The target is a DUF1659 domain-containing protein from Treponema.

Target sequence: MKNENHKYIIKIIPHGRLDLQGFYTGLVETEKGTIASTTQDAESPQVKVFDGLQAATEEYMYILANAVNITRNDVCFLKKD

Starting binder: MTKEEAIQAVLNFKYSEEVIKLLYKLVFEKEGDKYAKYISKEEDIEFYKEHKGKGLIPASLMAVYSLLSQ

Backbone model:
Amino acid sequence: MKNENHKYIIKIIPHGRLDLQGFYTGLVETEKGTIASTTQDAESPQVKVFDGLQAATEEYMYILANAVNITRNDVCFLKKD
Amino acid sequence: MTKEEAIQAVLNFKYSEEVIKLLYKLVFEKEGDKYAKYISKEEDIEFYKEHKGKGLIPASLMAVYSLLSQ
Repeated sequence: MKNENHKYIIKIIPHGRLDLQGFYTGLVETEKGTIASTTQDAESPQVKVFDGLQAATEEYMYILANAVNITRNDVCFLKKD
Repeated sequence: MTKEEAIQAVLNFKYSEEVIKLLYKLVFEKEGDKYAKYISKEEDIEFYKEHKGKGLIPASLMAVYSLLSQ
């Protein structure tokens, strides 16, 4: 039996700066390209919640493949539950 | 340290530089450099040193775990 039924959210920490961190709400198309959108409110219904680590990991790879100015070191996971 | 012990260390937020190095050795043995765009041992070590004790796991390291758990 796997113990991987936790829920996860994605935190963006630009350049490792925790004072600039935000909670991932999705990819947004802008004039400058696709960007990762964030909110400062971890309880916002716009924050994407992932059922299990594999789902969160797939979204991470999707973000890195599509968002401009996001690097591997900018992204981390938090357990929601 | 075994693969399973290293995985549990990451999941319990008790991982270290040694754990990161072991997991990267294992994923390279399994996958080669296929996922080099998405994972970096050096960046995960830097993240650990910068943020240890804060309940944060870099997504790159969790991708390594996911690949090893298949």

All structures and binding effects here are model predictions, so experiments might show something different.

The first variant mutated the binder with H51N and A63S. H51, in helix 4, had rested against target L18, and A63, in helix 5, against target Y60. Predicted binding was essentially unchanged, so the starting design remained the running best. S63 still met target Y60 and binder Y35 picked up target M61, while binder N51 and K54 both lacked the contact with target L18, which suggests that it contributed little.

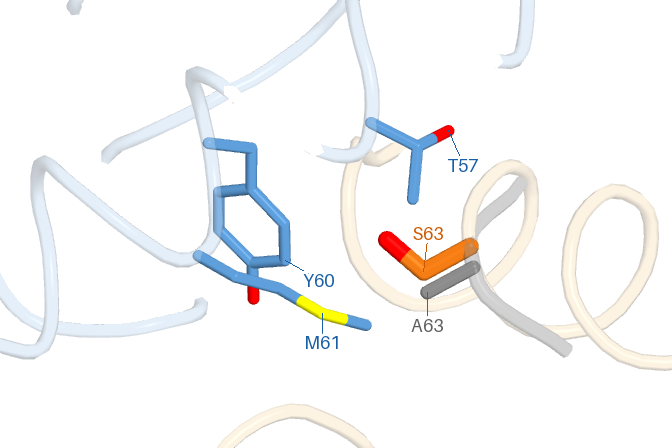
A63S beside target T57, Y60 and M61, with the old side chain in gray, the new one in orange and target residues in blue. Dashes in these pictures mark polar contacts in a single prediction; some don't hold up in repeat predictions, and the text doesn't count them.

Next came I39A, P58W and M62T. The loop residues I39 and P58 had only grazed the target, at R72 and at V75 and C76 respectively, while M62 in helix 5 lay against target L53 and F77. Predicted binding was sharply reduced, and no reliable complex emerged. Threonine may have been too short for that hydrophobic patch, or tryptophan too bulky for the loop.

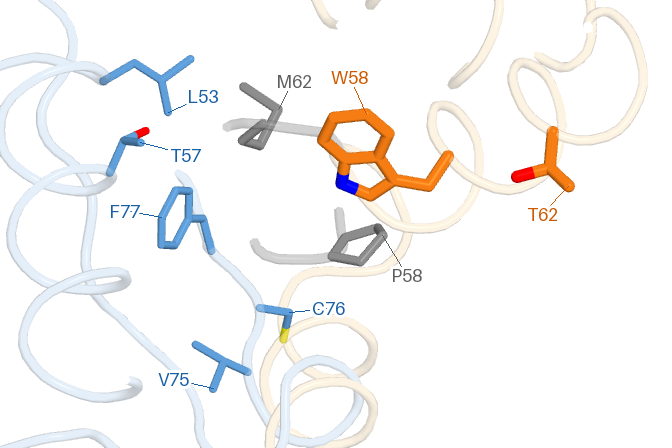
M62T and P58W overlaid on the earlier pose, near target L53, V75, C76 and F77.

L11K, F13R and K54F were tried together. L11 in helix 1 had hydrogen-bonded through its backbone to target K79, while the loop residues F13 and K54 touched target K79 and L18 respectively. The predicted effect was negative, with the binder's placement uncertain. New positive charges beside a target lysine could have been repulsive.

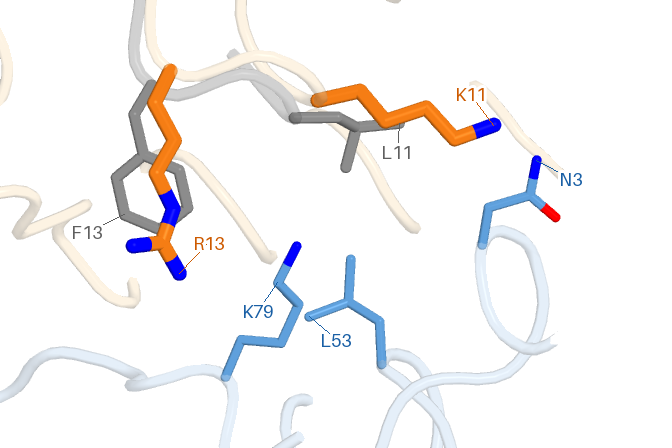
L11K and F13R with target N3, L53 and K79.

Another variant paired Y38R with L56M. Y38 in helix 3 had leaned on target M61 and L64 and made a backbone hydrogen bond to target Y60; the loop residue L56 touched target K11, C76 and L78. The pair was predicted to impair binding and gave no dependable pose. Arginine was plausibly a poor substitute for an aromatic ring on a nonpolar surface.

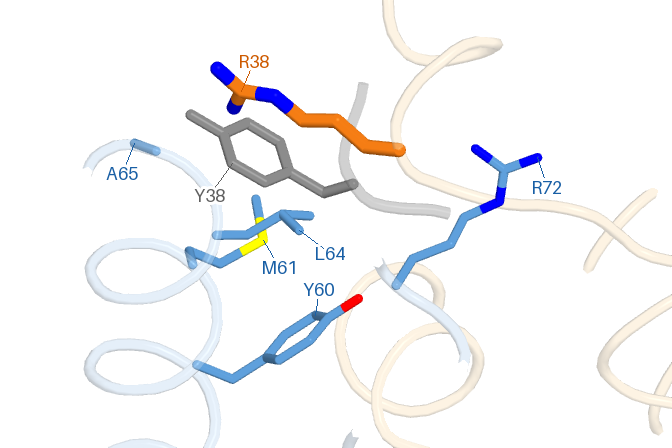
Y38R among target Y60, M61, L64 and R72.

The same two positions were changed by Y38I and L56R, along with S60M in helix 5, where the serine had just brushed target Y60. The modelled interface deteriorated severely, leaving no trustworthy contacts to inspect. Possible causes included a charge beside target C76 and L78, the missing tyrosine ring, and crowding by methionine.

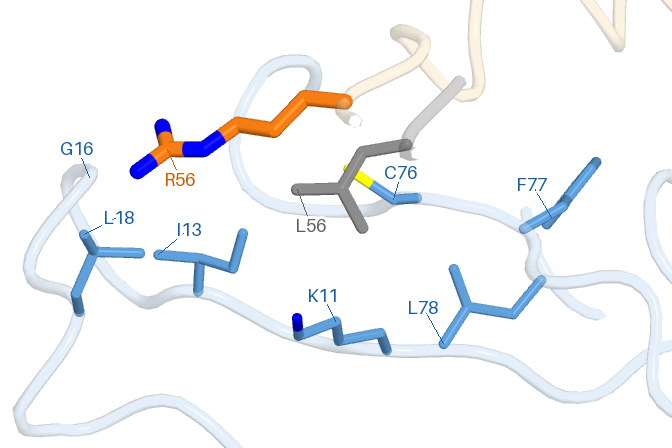
L56R near target K11, L18, C76 and L78.

L11V, K37G and E43K followed. The backbones of L11 and K37 had hydrogen-bonded to target K79 and R72 respectively, and E43 in helix 4 formed a salt bridge with that arginine. These mutations were predicted to diminish binding, and the binder could not be placed with confidence. The charge reversal probably turned attraction into repulsion, though glycine may also have loosened helix 3.

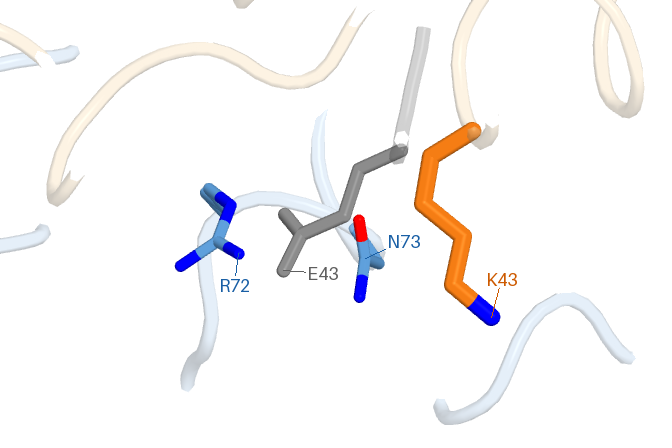
E43K beside target R72 and N73.

K37Q was combined with A59W. K37 had made its backbone bond to target R72, while A59 in helix 5 nestled among target Y60, V75 and F77, with a main-chain hydrogen bond to that valine. The predicted effect was strongly negative. No clear binding mode remained, most likely because a space suited to a methyl group could not hold an indole ring.

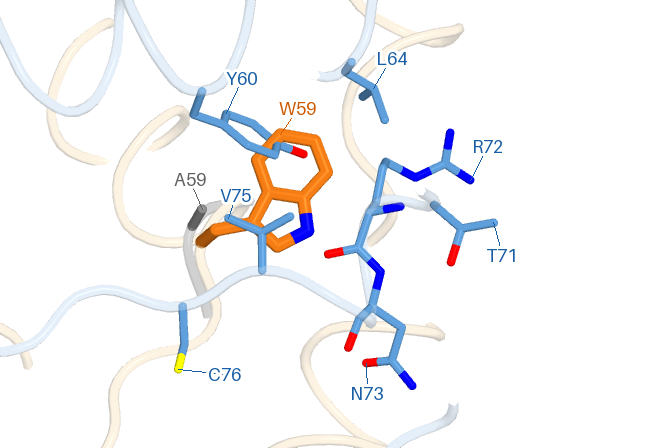
A59W superimposed on the earlier pose, with target Y60, L64, R72 and V75.

A59F put a different ring at that site, alongside I39D, where isoleucine had lightly touched target R72. Predicted binding again fell steeply, without a reliable pose. Neither variant isolated binder position 59, but their agreement suggested that it had little room for an aromatic side chain.

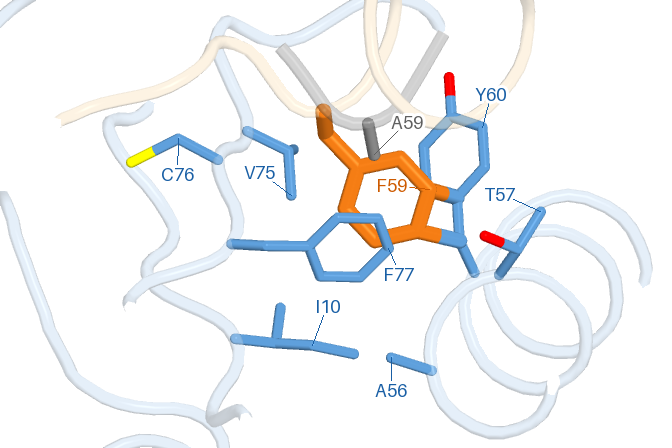
A59F among target T57, Y60, V75 and F77.

F13V and I57W changed two loop residues. F13 had touched target K79, and I57 was hydrogen-bonded to target F77, backbone to backbone. Predicted binding stayed about the same, and neither mutation was kept. W57 preserved the hydrogen bond and spread over target Y8, F77, L78 and K79, while V13 made no lasting contact. The gain and loss may have cancelled, or both may have mattered little.

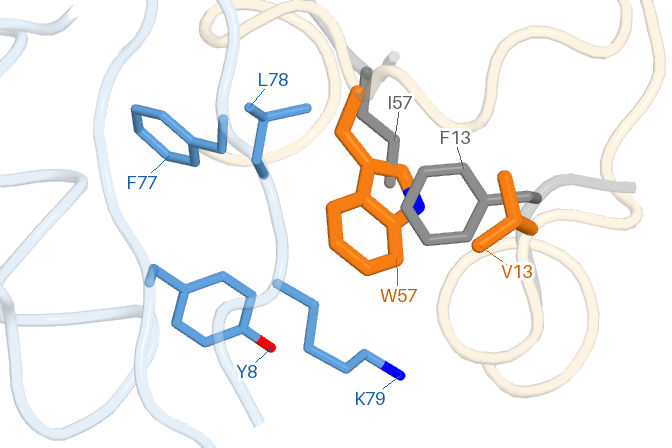
I57W and F13V with target Y8, F77, L78 and K79.

L56I, I57V and A63L were then made, still on the starting design. L56 had contacted target K11, C76 and L78, I57 the backbone of target F77, and A63 target Y60. Predicted binding was greatly improved, and this became the running best.

L63 reached target T57 and M61, I56 retained target C76 and L78, and V57 kept the backbone bond. Binder F13 gained target Y8, F77 and L78, although binder S66 left target T57. Leucine may have filled space against the target helix while the β-branched residues favored an extended loop beside the target strand, but their contributions could not be separated.

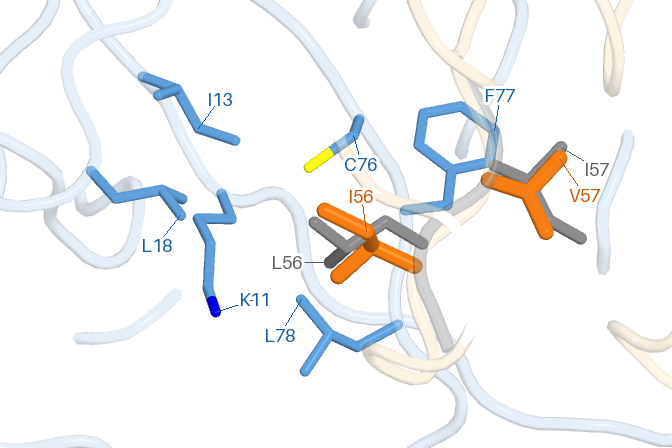
L56I and I57V alongside target K11, C76, F77 and L78.

On this background came P58V and M62W. P58 had skimmed target V75 and C76, and M62 now sat against target Y8, L53 and F77. The pair was predicted to impair binding severely, and no convincing complex formed. Tryptophan may have overfilled a site that suited flexible methionine, or the loop may have needed proline's rigidity.

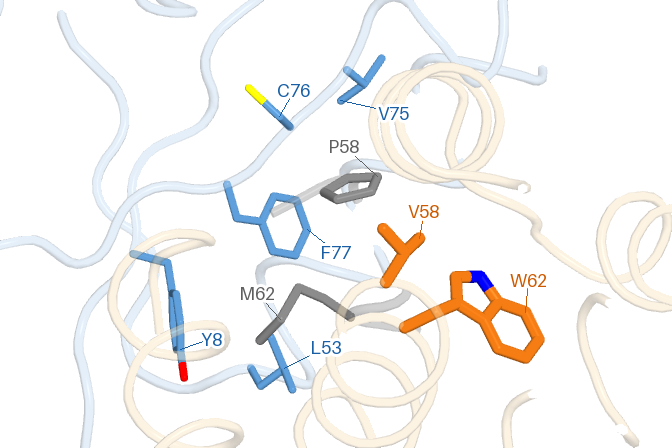
M62W and P58V placed on the earlier pose, near target Y8, L53, V75 and F77.

S60L and L63K both altered helix 5, where S60 had rested on target Y60 and L63 on target T57 and M61. The modelled interface deteriorated greatly, with no settled pose. Lysine put a charge where leucine had supplied nonpolar packing, and the larger residue at binder position 60 may have crowded the target tyrosine.

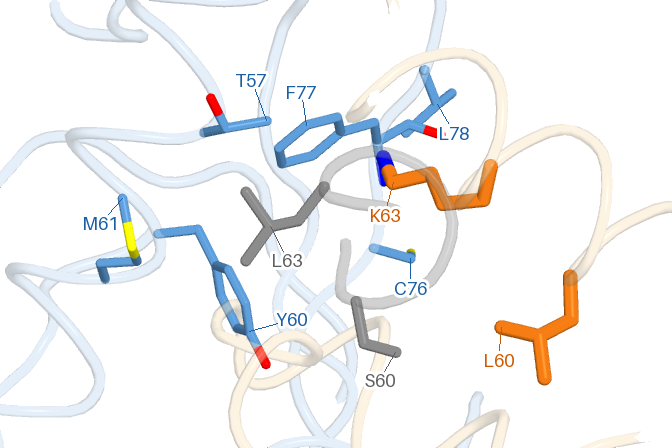
L63K and S60L overlaid on the earlier pose, with target T57, Y60 and M61.

The next variant carried F13V and Y65V. F13 had covered target Y8, F77, L78 and K79, and Y65 in helix 5 touched target L53. The predicted effect was positive, making this the running best. V65 still met target L53, but V13 had no stable partner, and binder E43, F47 and I56 lost their packing against target N73, C76 and L78 respectively. These contacts did not explain the improvement.

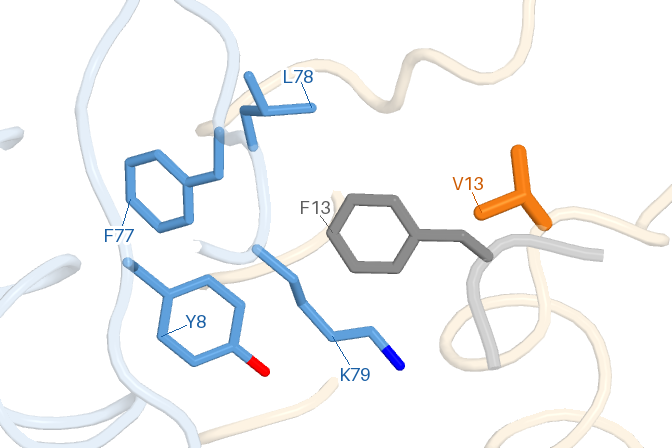
F13V beside target Y8, F77, L78 and K79.

S40R, E43A and L63R were tested next. The loop residue S40 had been at the fringe of target R72, E43 was salt-bridged to it, and L63 lay across target T57, Y60 and M61. Predicted binding was drastically reduced, and the pose became uncertain. Removing an acid while adding a base near target R72 was probably unfavorable, as was placing a charge at binder position 63.

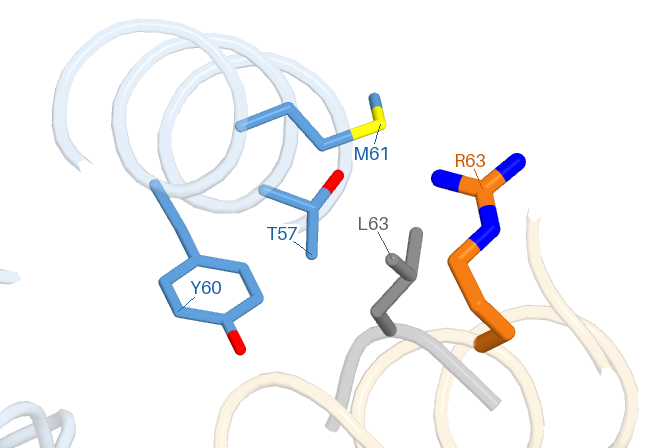
L63R superimposed on the earlier pose, facing target T57, Y60 and M61.

Y35H and K37F in helix 3 were joined by S60E. Y35 had touched target M61, the K37 backbone had bonded to target R72, and S60 lay against target Y60. This set was predicted to diminish binding greatly and yielded no reliable arrangement. Like the earlier variants that enlarged S60, it hinted at limited room there, although each carried other mutations.

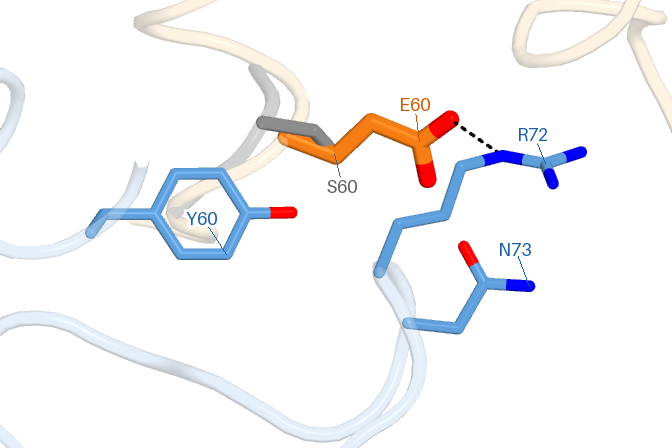
S60E near target Y60, R72 and N73.

V13F restored phenylalanine where valine had no steady partner, and S66Q lengthened a helix 5 residue that had touched target L53. Together they were predicted to boost binding, and both entered the running best. F13 again covered target Y8, F77, L78 and K79, and Q66 reached target Q54 as well as L53. Binder F47 and I56 regained target C76 and L78 respectively, while binder K54 lost target L18 and binder M62 lost target Y8. Broader packing probably helped, though neither mutation could be credited alone.

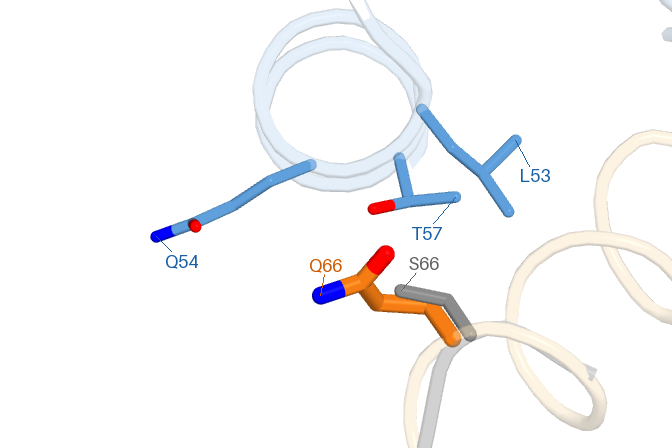
S66Q with target L53, Q54 and T57.

A36K and I56L came next. A36 in helix 3 had made only glancing contact with target R72, while I56 sat on target C76 and L78. Predicted binding was reduced. K36 remained marginal, and L56 traded target L78 for K11; binder K54 returned to target L18, but binder V65 left target L53. Isoleucine may have fitted the strand better, though a lysine near target R72 could also have carried a cost.

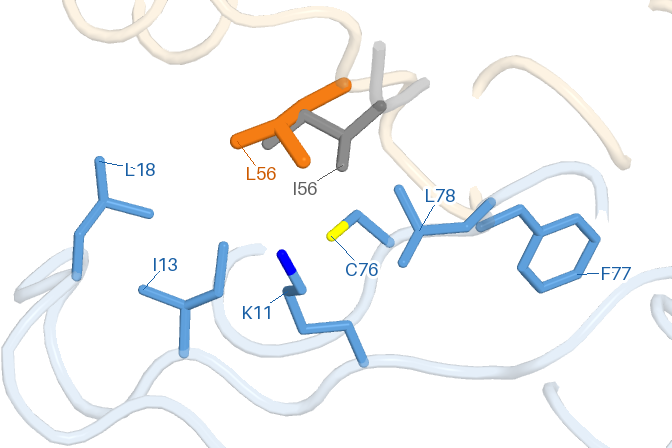
I56L beside target K11, L18, C76 and L78.

M62E and Q66H changed helix 5, where M62 had contacted target L53 and F77, and Q66 target L53 and Q54. The modelled interface deteriorated. Both new residues kept those partners, but binder F13 lost target Y8 and F77, and binder V65 lost target L53. A carboxylate against hydrophobic side chains is costly to desolvate, which may explain why the same neighbors were less favorable.

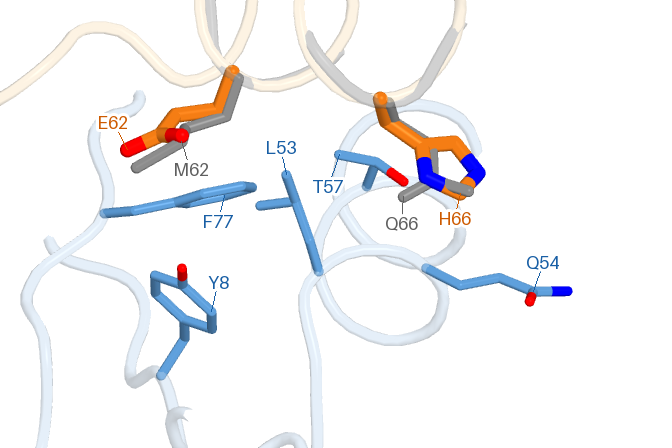
M62E and Q66H among target Y8, L53, Q54 and F77.

K37R was paired with F47I. K37 had bonded through its backbone to target R72, and F47 in helix 4 rested on target C76. The predicted effect was negative. R37 kept that bond and added one to the backbone of target L64, and binder E43 gained packing against target R72. However, I47 touched target N73 instead of C76, and binder S60 lost target Y60. The lost packing may have outweighed the extra hydrogen bond.

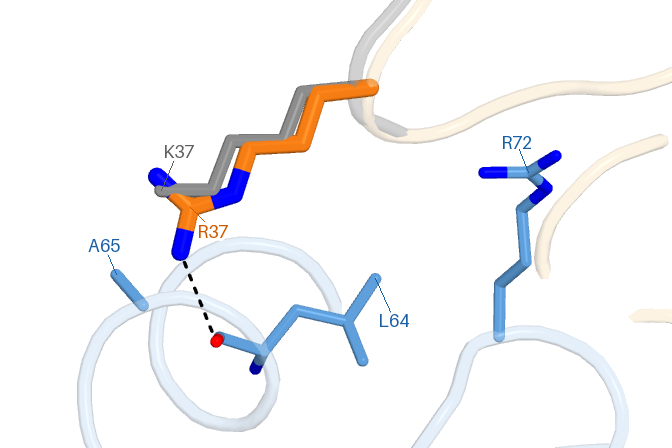
K37R near target L64, A65 and R72.

The best design overall was therefore the one produced by V13F and S66Q. It differed from the start by L56I, I57V, A63L, Y65V and S66Q, and had much better predicted binding, with a confidently modelled interface.

Final binder: MTKEEAIQAVLNFKYSEEVIKLLYKLVFEKEGDKYAKYISKEEDIEFYKEHKGKGIVPASLMLVVQLLSQ

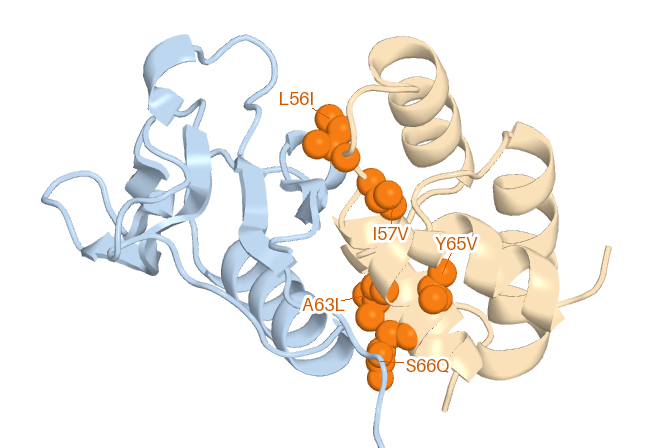
The final complex, with the target in pale blue, the binder in pale orange and side chains that differ from the start as orange spheres.

For this target, the predictions favored a binder that paired its backbone with the target strand at V75 and F77 and laid mostly nonpolar side chains against the target helix from L53 to L64. On the binder, that meant β-branched I56 and V57, small A59 and S60, flexible hydrophobic M62 and aliphatic L63, with V65 and Q66 around target L53. Binder Y35 and Y38 covered target M61, binder F47 met target C76, and the acid of binder E43 and the backbone of binder K37 held target R72. Binder F13 packed broadly near target F77, although valine there was also compatible with a predicted improvement.

Because every variant combined mutations, preferences at single positions remain inferences. With that limit, the predictions favored avoiding bulk at binder positions 59 and 60, charge at 62 and 63, and added positive charge near target R72 or K79, while keeping binder Y38, E43, F47, P58 and M62 intact.